# Reading a Minibinder's Interface with a Bacterial Nucleotidyltransferase

The binder covers a patch of helices and loops on a bacterial nucleotidyltransferase, where aliphatic and aromatic side chains lie among charged ones.

Target sequence: MSRDWRLYLDDVREACERISRYVGEMDKAGFLADDKTYDAVLRNLEVIGEAAKKLPDDVRARYGGVDWRKIAGFRDIIAHAYFGVDQAILWDIVRNKVPALMQQVRGTTDEKKG

Starting minibinder, 70 residues: SNEELISLAIGLLIYIAMSGGNYSPEMRRLAKRVMEEVAERLNAGKFSPKEAFLGRRLLEAKKEVFADDQ

In silico complex, binder last:
């Protein structure tokens, strides 16, 4: 039971890493023109939302720098995003919000150094 | 267009949800205006069935995303 939540956090970490890898060194114009990367980003945001939905409340409180309830709330929206997500906003999410989330779930730089 | 409005609403809600409370008042106001326009078009019957379904889901998600707003 308790070890299941670690798997969901790993899903979040892995999804953030995939997004960062797929975007790579793209600039905004390159991102706006790349439908494959756009689709991959959305799929991984859905993974993030689904994993967030499954985190127990005590785990969510432990990682309180992340608003897990709100992140879980967008999973249903992404799953039904038949018309897509505004790509300029999505670029901002990818460049600014995804790295911040990754840092929050990996802990501080000191922990990362290990 | 309706599709552009919906895609913008989705993006803004995701942006705010992932911000951990660190989003500008201007972004919050933009998101609220966009969601009000979604509600207006939904109520006026301007959405297709797929658009209306997603519009209703967006309005429900707005309550959770902005639940802590003052």
């Amino acid at each position: 039971m308790s070890r299941d939540w670690r798997l969901y956090l790993d899903d979040v970490r892995e999804a953030c890493e995939r997004i960062s890898r797929y975007v790579g060194e793209m600039d905004k114009a390159g991102f706006l023109a790349d439908d494959k990367t756009y689709d991959a980003v959305l799929r991984n945001l859905e993974v993030i939302g689904e994993a967030a939905k499954k985190l127990p409340d005590d785990v969510r409180a432990r990682y309180g720098g992340v608003d897990w309830r709100k992140i879980a709330g967008f999973r249903d929206i992404i799953a039904h995003a038949y018309f897509g997500v505004d790509q300029a906003i999505l670029w901002d999410i990818v460049r600014n919000k995804v790295p911040a989330l990754m840092q929050q779930v990996r802990g501080t730089t000191d922990e990362k150094k290990g | 267009s309706n599709e552009e409005l919906i895609s913008l609403a989705i993006g803004l809600l995701i942006y705010i949800a992932m911000s951990g409370g660190n989003y500008s008042p201007e972004m919050r106001r933009l998101a609220k205006r966009v969601m009000e326009e979604v509600a207006e078009r939904l109520n006026a019957g301007k959405f297709s069935p797929k658009e209306a379904f997603l519009g209703r889901r967006l309005l429900e998600a707005k309550k959770e995303v902005f639940a802590d707003d003052q």

The binder's first helix runs from target Phe83 across Ile77, Phe74 and Ile93 to Lys97, while its third helix meets target Lys70, Asp76, Ile77, His80 and Phe83. Every structure here is computed, and every effect on binding is a judgment about a modelled interface rather than a measurement. Each candidate is built from, and compared with, the baseline: the best design so far.

## 1. I14V, L54M and R57L

Are I14V, L54M and R57L together positive, negative or null for affinity?

Prediction: Positive, most likely. In helix 1, the smaller Val14 still meets target Phe74, Ile78 and Ile93. In helix 3, flexible Met54 keeps target His80 and Phe83 and adds Ile77 and Tyr82. Leu57 trades a salt bridge with target Asp76 for contact with His80, and binder Asp68 pairs with target Lys70. Broader nonpolar packing may explain the gain, though no substitution can claim it alone. All three enter the baseline.

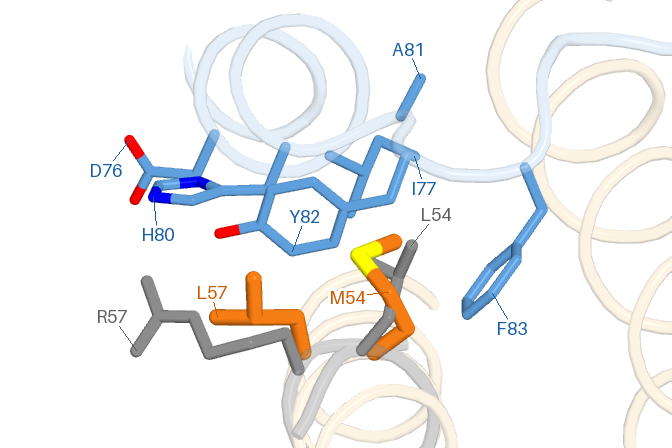
L54M and R57L, with old side chains gray and new ones orange, beside target Asp76, Ile77, His80, Tyr82 and Phe83 in blue. Dashes in these pictures mark polar contacts in a single prediction; the text goes by what most predictions agree on, which may be fewer bonds.

## 2. A17Y, M18Y and S19L

How does a candidate with A17Y, M18Y and S19L compare with the baseline?

Prediction: It probably falls far short, with no reliable placement on the target. In the baseline's first helix, Ala17 touches the target near Lys70, Met18 nestles among target Leu45, Phe74, Val98 and Leu101, and Ser19 hydrogen-bonds to target Lys97. Two tyrosines may overcrowd this region, and leucine lacks serine's hydroxyl.

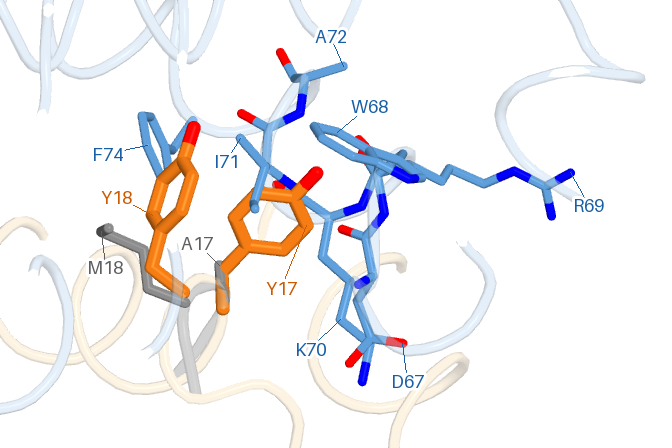
M18Y and A17Y, laid onto the baseline's pose near target Lys70, Ile71 and Phe74.

## 3. E3H and I10F

Should we expect E3H and I10F to leave binding intact, or change it?

Prediction: Change it, much for the worse. In helix 1, His3 keeps glutamate's contact with target Phe83, but Phe10 loses target Val85 while retaining Ile77 and Ala81. Binder Lys50 gains target Tyr82, yet binder Met54 and Leu58 both leave Ile77. Perhaps the ring wedges helix 3 away.

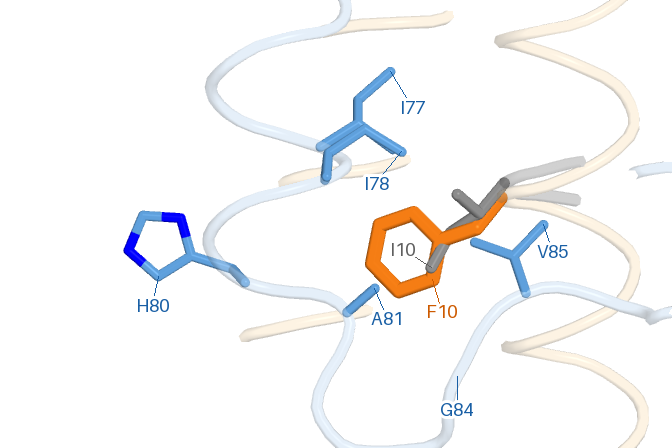
I10F beside target Ile77, Ala81 and Val85.

## 4. Y15R and E51S

Would you rate Y15R with E51S as positive, negative or null for affinity?

Prediction: Strongly negative, most likely, and no dependable complex emerges. Binder Tyr15 ordinarily lies against target Ile89, Asp92, Ile93 and Lys97, and binder Glu51 against target Phe83. Arginine removes an aromatic surface and might repel that lysine, while serine may be too short to reach the phenylalanine.

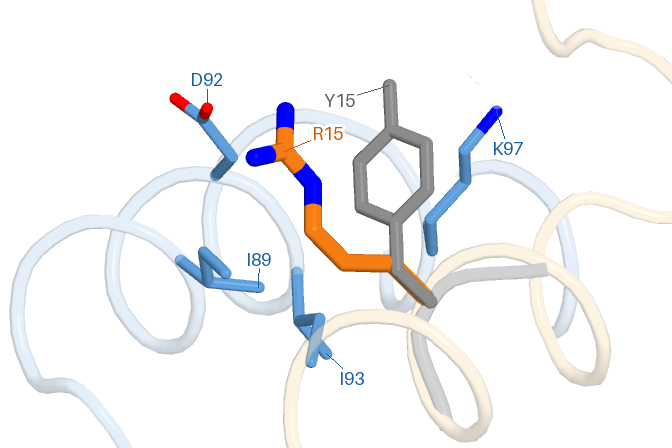
Y15R, superimposed on the baseline's pose beside target Ile89, Asp92, Ile93 and Lys97.

## 5. G20H and E51W

How do G20H and E51W fare against the baseline?

Prediction: They probably underperform it. In the loop after helix 1, Gly20 only grazes target Asp67, whereas His20 hydrogen-bonds to its backbone and touches Val66. Binder Trp51 stays on target Phe83, but binder Glu3 and Ile6 lose that ring, and Met54 loses target Ile77. Crowding by tryptophan may outweigh the new loop contacts.

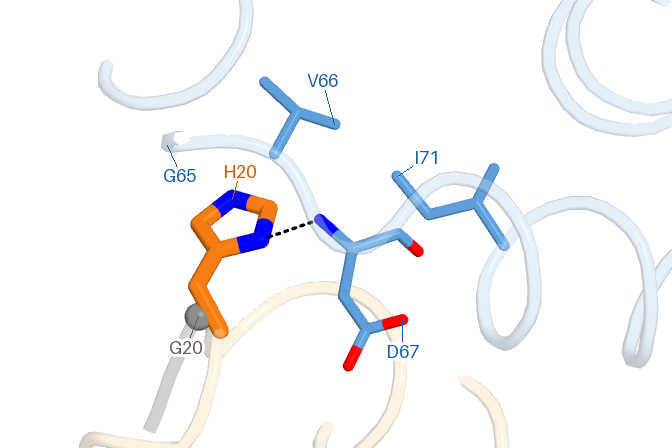
G20H beside target Gly65, Val66 and Asp67.

## 6. M18F and S19R

Do M18F and S19R preserve binding, or alter it?

Prediction: Alter it, for the worse. Binder Phe18 keeps most of methionine's partners but exchanges target Val98 for Ile93. Binder Arg19 gives up serine's hydrogen bond and scarcely reaches target Lys97. A rigid ring may fit less well, like charges may repel, or both.

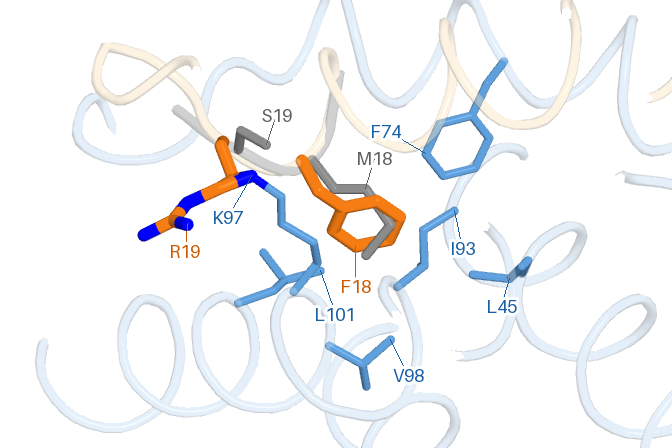
M18F and S19R with target Phe74, Ile93, Lys97 and Val98.

## 7. I10T and G20N

For affinity, is I10T with G20N positive, negative or null?

Prediction: Positive, most likely. Binder Thr10, branched like isoleucine but smaller, holds target Ile77 and Val85 and releases Ala81. Where glycine offers almost nothing, binder Asn20 hydrogen-bonds to the backbone of target Gly65 and Asp67 and rests against Val66. An amide suits exposed loop backbone and plausibly helps, although the two effects are not separated. Both substitutions join the baseline.

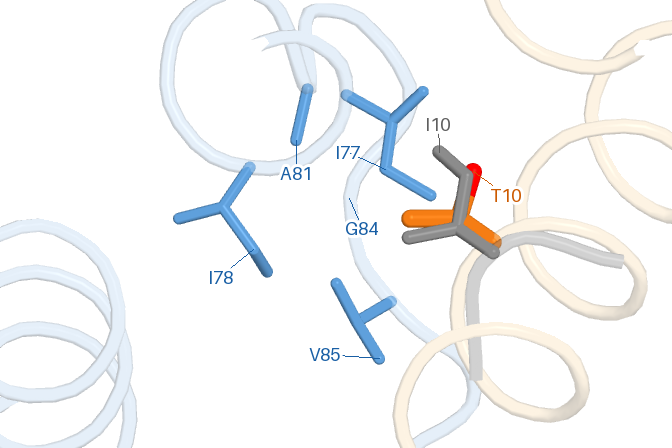
I10T beside target Ile77, Ala81 and Val85.

## 8. S7R, N22D and K50E

Where do S7R, N22D and K50E leave the binder relative to the baseline?

Prediction: Probably level with it. Arg7 in helix 1 keeps serine's contacts, adds packing with target Phe83 and Gly84, and hydrogen-bonds to the Phe83 backbone. Binder loop residue Asp22 retains the backbone hydrogen bond to target Lys97. In helix 3, however, Glu50 and Met54 lose target Tyr82. Gains and losses may cancel, and the baseline stands.

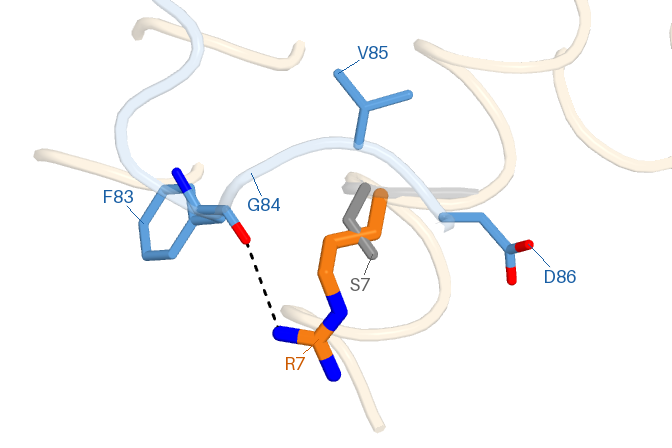
S7R alongside target Phe83, Gly84, Val85 and Asp86.

## 9. E3D and E64G

Should E3D and E64G change binding, or leave it intact?

Prediction: Leave it about intact. The shorter Asp3 still reaches target Phe83. Gly64, late in helix 3, gives up glutamate's packing and salt bridge with target Arg69 and merely brushes Lys70, suggesting that this charge pair contributes little. Neither substitution is kept.

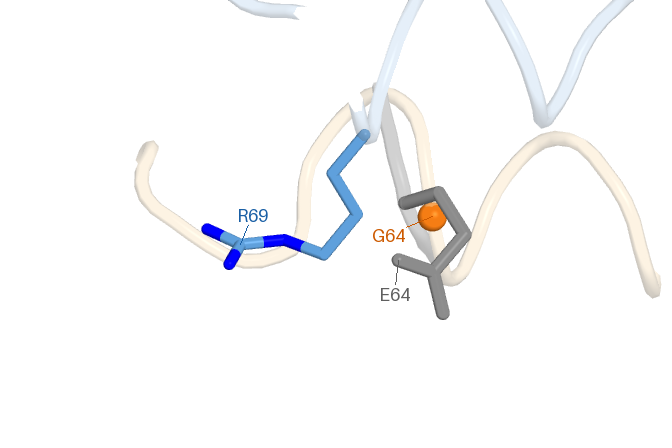
E64G beside target Arg69.

## 10. M27R, P49E and K50E

Do M27R, P49E and K50E count as positive, negative or null for affinity?

Prediction: Null, most likely. Arg27 in helix 2 forms a salt bridge with target Asp92 where methionine has no lasting partner, and binder position 49 remains out of contact. Binder Glu50 keeps target Phe83 but, along with Phe53 and Met54, loses target Tyr82. The new bridge may only offset that loss, and the baseline is unchanged.

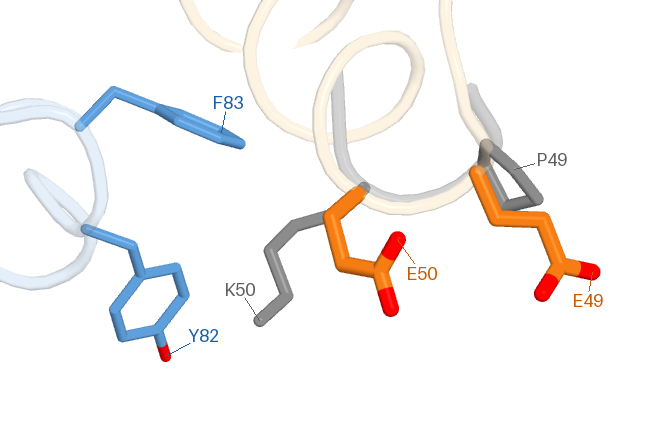
K50E and P49E with target Tyr82 and Phe83.

## 11. M18W, M54Y and L58F

How do M18W, M54Y and L58F measure up to the baseline?

Prediction: They probably do far worse, leaving the binder's position uncertain. In the baseline, Met18 fits among target Leu45, Phe74 and Val98, while Met54 and Leu58 share target Ile77. The replacements all offer nonpolar surface, but their rigid rings may be too bulky for these spaces.

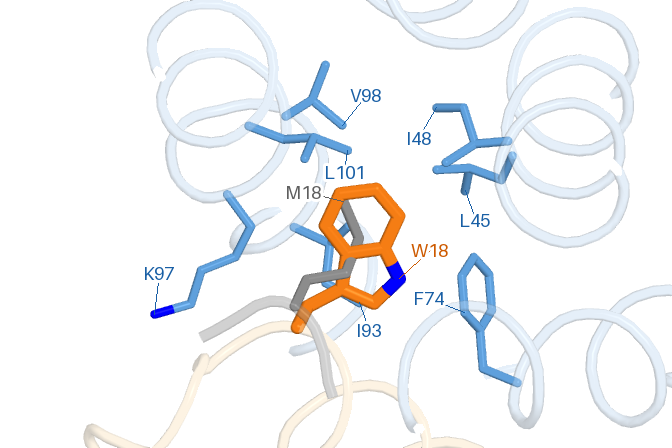
M18W among target Leu45, Phe74, Val98 and Leu101.

## 12. T10I and V14L

Would you expect binding to stay the same with T10I and V14L, or shift?

Prediction: Shift, for the worse. Binder Ile10 regains target Ala81, but Leu14 loses valine's contacts with target Ile77 and Ile78. Binder Leu13 moves from target Ile77 to Phe74, and binder Met18 loses target Phe74 and Val98. The longer leucine may unsettle helix 1, though undoing Thr10 could also matter.

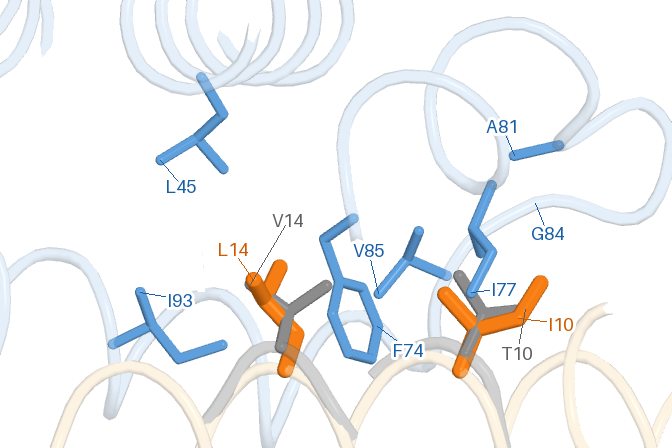
V14L and T10I with target Phe74, Ile77, Ala81 and Ile93.

## 13. V14A and L58P

Is the effect of V14A and L58P on affinity positive, negative or null?

Prediction: Strongly negative, most likely, with no trustworthy bound arrangement. Alanine probably cannot fill the space that binder Val14 occupies among target Phe74, Ile77, Ile78 and Ile93. Proline replaces binder Leu58, another partner of Ile77, and may distort helix 3 because it cannot donate a backbone hydrogen bond.

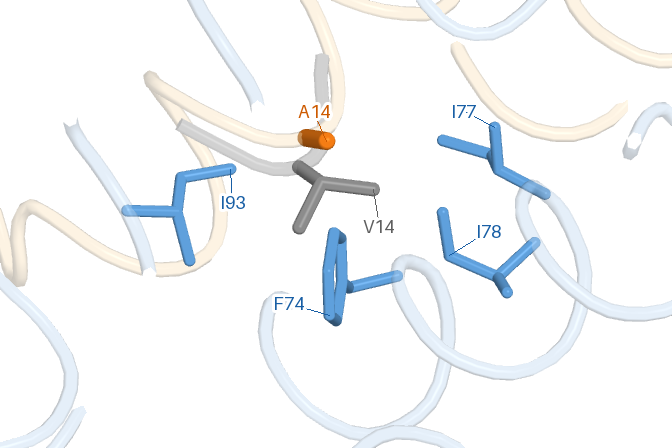
V14A facing target Phe74, Ile77, Ile78 and Ile93.

## 14. N20L and E51M

How does the binder with N20L and E51M rank against the baseline?

Prediction: Probably far below it, and its docking is unresolved. Leucine's side chain cannot reproduce the hydrogen bonds from binder Asn20 to the backbone of target Gly65 and Asp67. That is a plausible cost, but replacing binder Glu51 beside target Phe83 may contribute too.

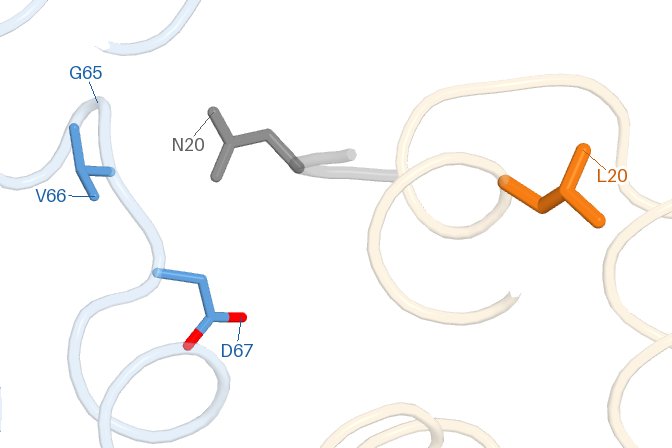
N20L, laid onto the baseline's pose beside target Gly65, Val66 and Asp67.

## 15. Y15I and F53S

Will Y15I and F53S leave binding as it is, or change it?

Prediction: Change it, for the worse. Binder Ile15 keeps tyrosine's partners and adds target Ile89, but Ser53 in helix 3 loses phenylalanine's contacts with target His80 and Tyr82. Binder Met54 also leaves Tyr82, and target Lys97 loses its packing with binder Ser19 and its hydrogen bond with binder Asn22. Removing the rings seems to loosen both regions.

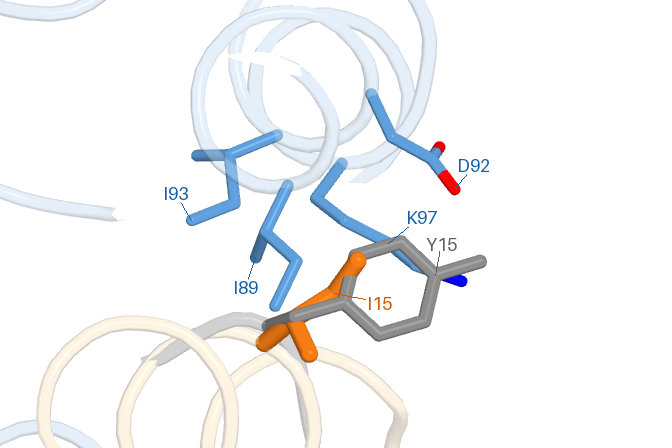
Y15I beside target Ile89, Asp92, Ile93 and Lys97.

## 16. S7H, G11V and K50I

Positive, negative or null: what do S7H, G11V and K50I mean for affinity?

Prediction: Strongly negative, most likely, and no convincing complex forms. In the baseline, Ser7 lies against target Val85 and Asp86, Gly11 skims target Val85, Ile89 and Ile93, and Lys50 meets target Tyr82 and Phe83. Glycine may permit a close approach of helix 1 that valine blocks, although the other substitutions could share the blame.

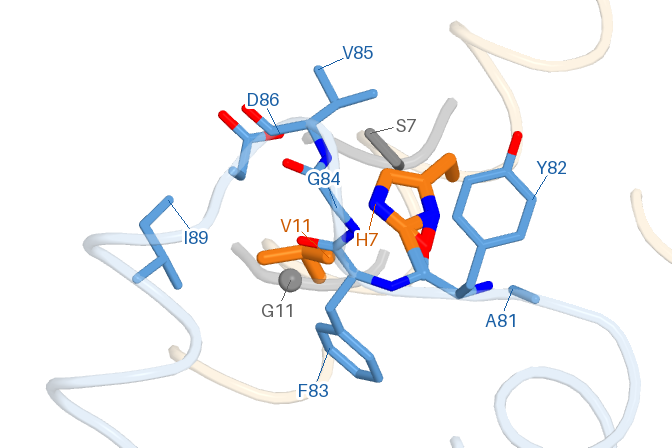
S7H and G11V near target Phe83, Val85, Asp86 and Ile89.

## 17. L13Q, F53Y and A61Q

How does a candidate carrying L13Q, F53Y and A61Q compare with the baseline?

Prediction: It probably underperforms. Binder Gln13 and Gln61 both keep contact with target Ile77, and Gln61 adds Gly73. Binder Tyr53 retains target His80 and Tyr82 and gains a hydrogen bond to the histidine. The contacts alone do not explain the decline, though burying polar amides against isoleucine may be costly.

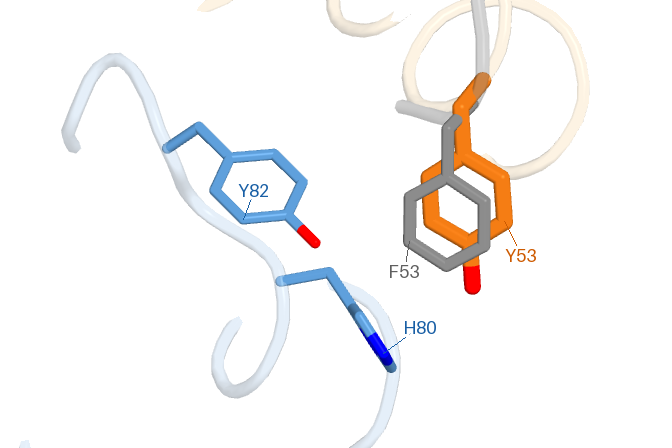
F53Y beside target His80 and Tyr82.

## What does this target want from a binder?

The best design overall is candidate 7, carrying I10T, I14V, G20N, L54M and R57L. It ranks above the starting design, and its interface is predicted with confidence.

Final sequence: SNEELISLATGLLVYIAMSNGNYSPEMRRLAKRVMEEVAERLNAGKFSPKEAFMGRLLLEAKKEVFADDQ

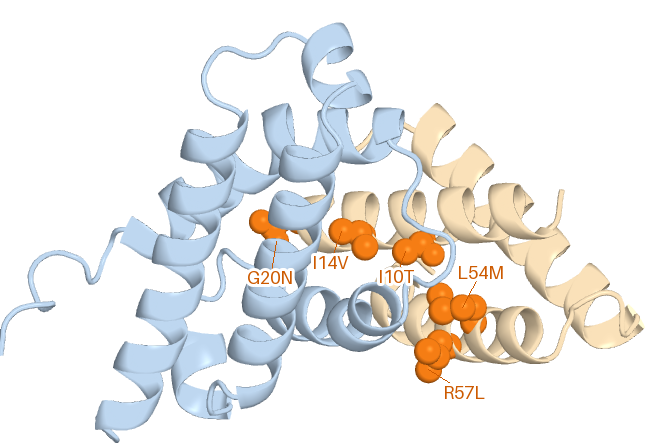
The whole final complex, with the target pale blue, the binder pale orange and side chains that differ from the start as orange spheres.

The predictions favor a first helix of modestly sized side chains: Thr10 and Val14 around target Ile77, little bulk at binder positions 11 and 17, and flexible Met18 among target Leu45, Phe74, Val98 and Leu101. Binder Tyr15 and Ser19 supply a ring and a hydrogen bond near target Lys97, while binder Asn20 offers an amide to the backbone of target Gly65 and Asp67.

On helix 3, they favor nonpolar coverage of target Ile77, His80, Tyr82 and Phe83 by binder Phe53, Met54, Leu57, Leu58 and Ala61. Salt bridges to target Arg69, Asp76 and Asp92 appear optional.

They disfavor candidates with aromatic rings at binder positions 10 or 18, leucine or alanine at 14, leucine at 20, proline at 58, or glutamines against target Ile77. Because every candidate combines substitutions, these preferences remain inferences, but together they suggest that close fit matters more here than added bulk or extra charge pairs.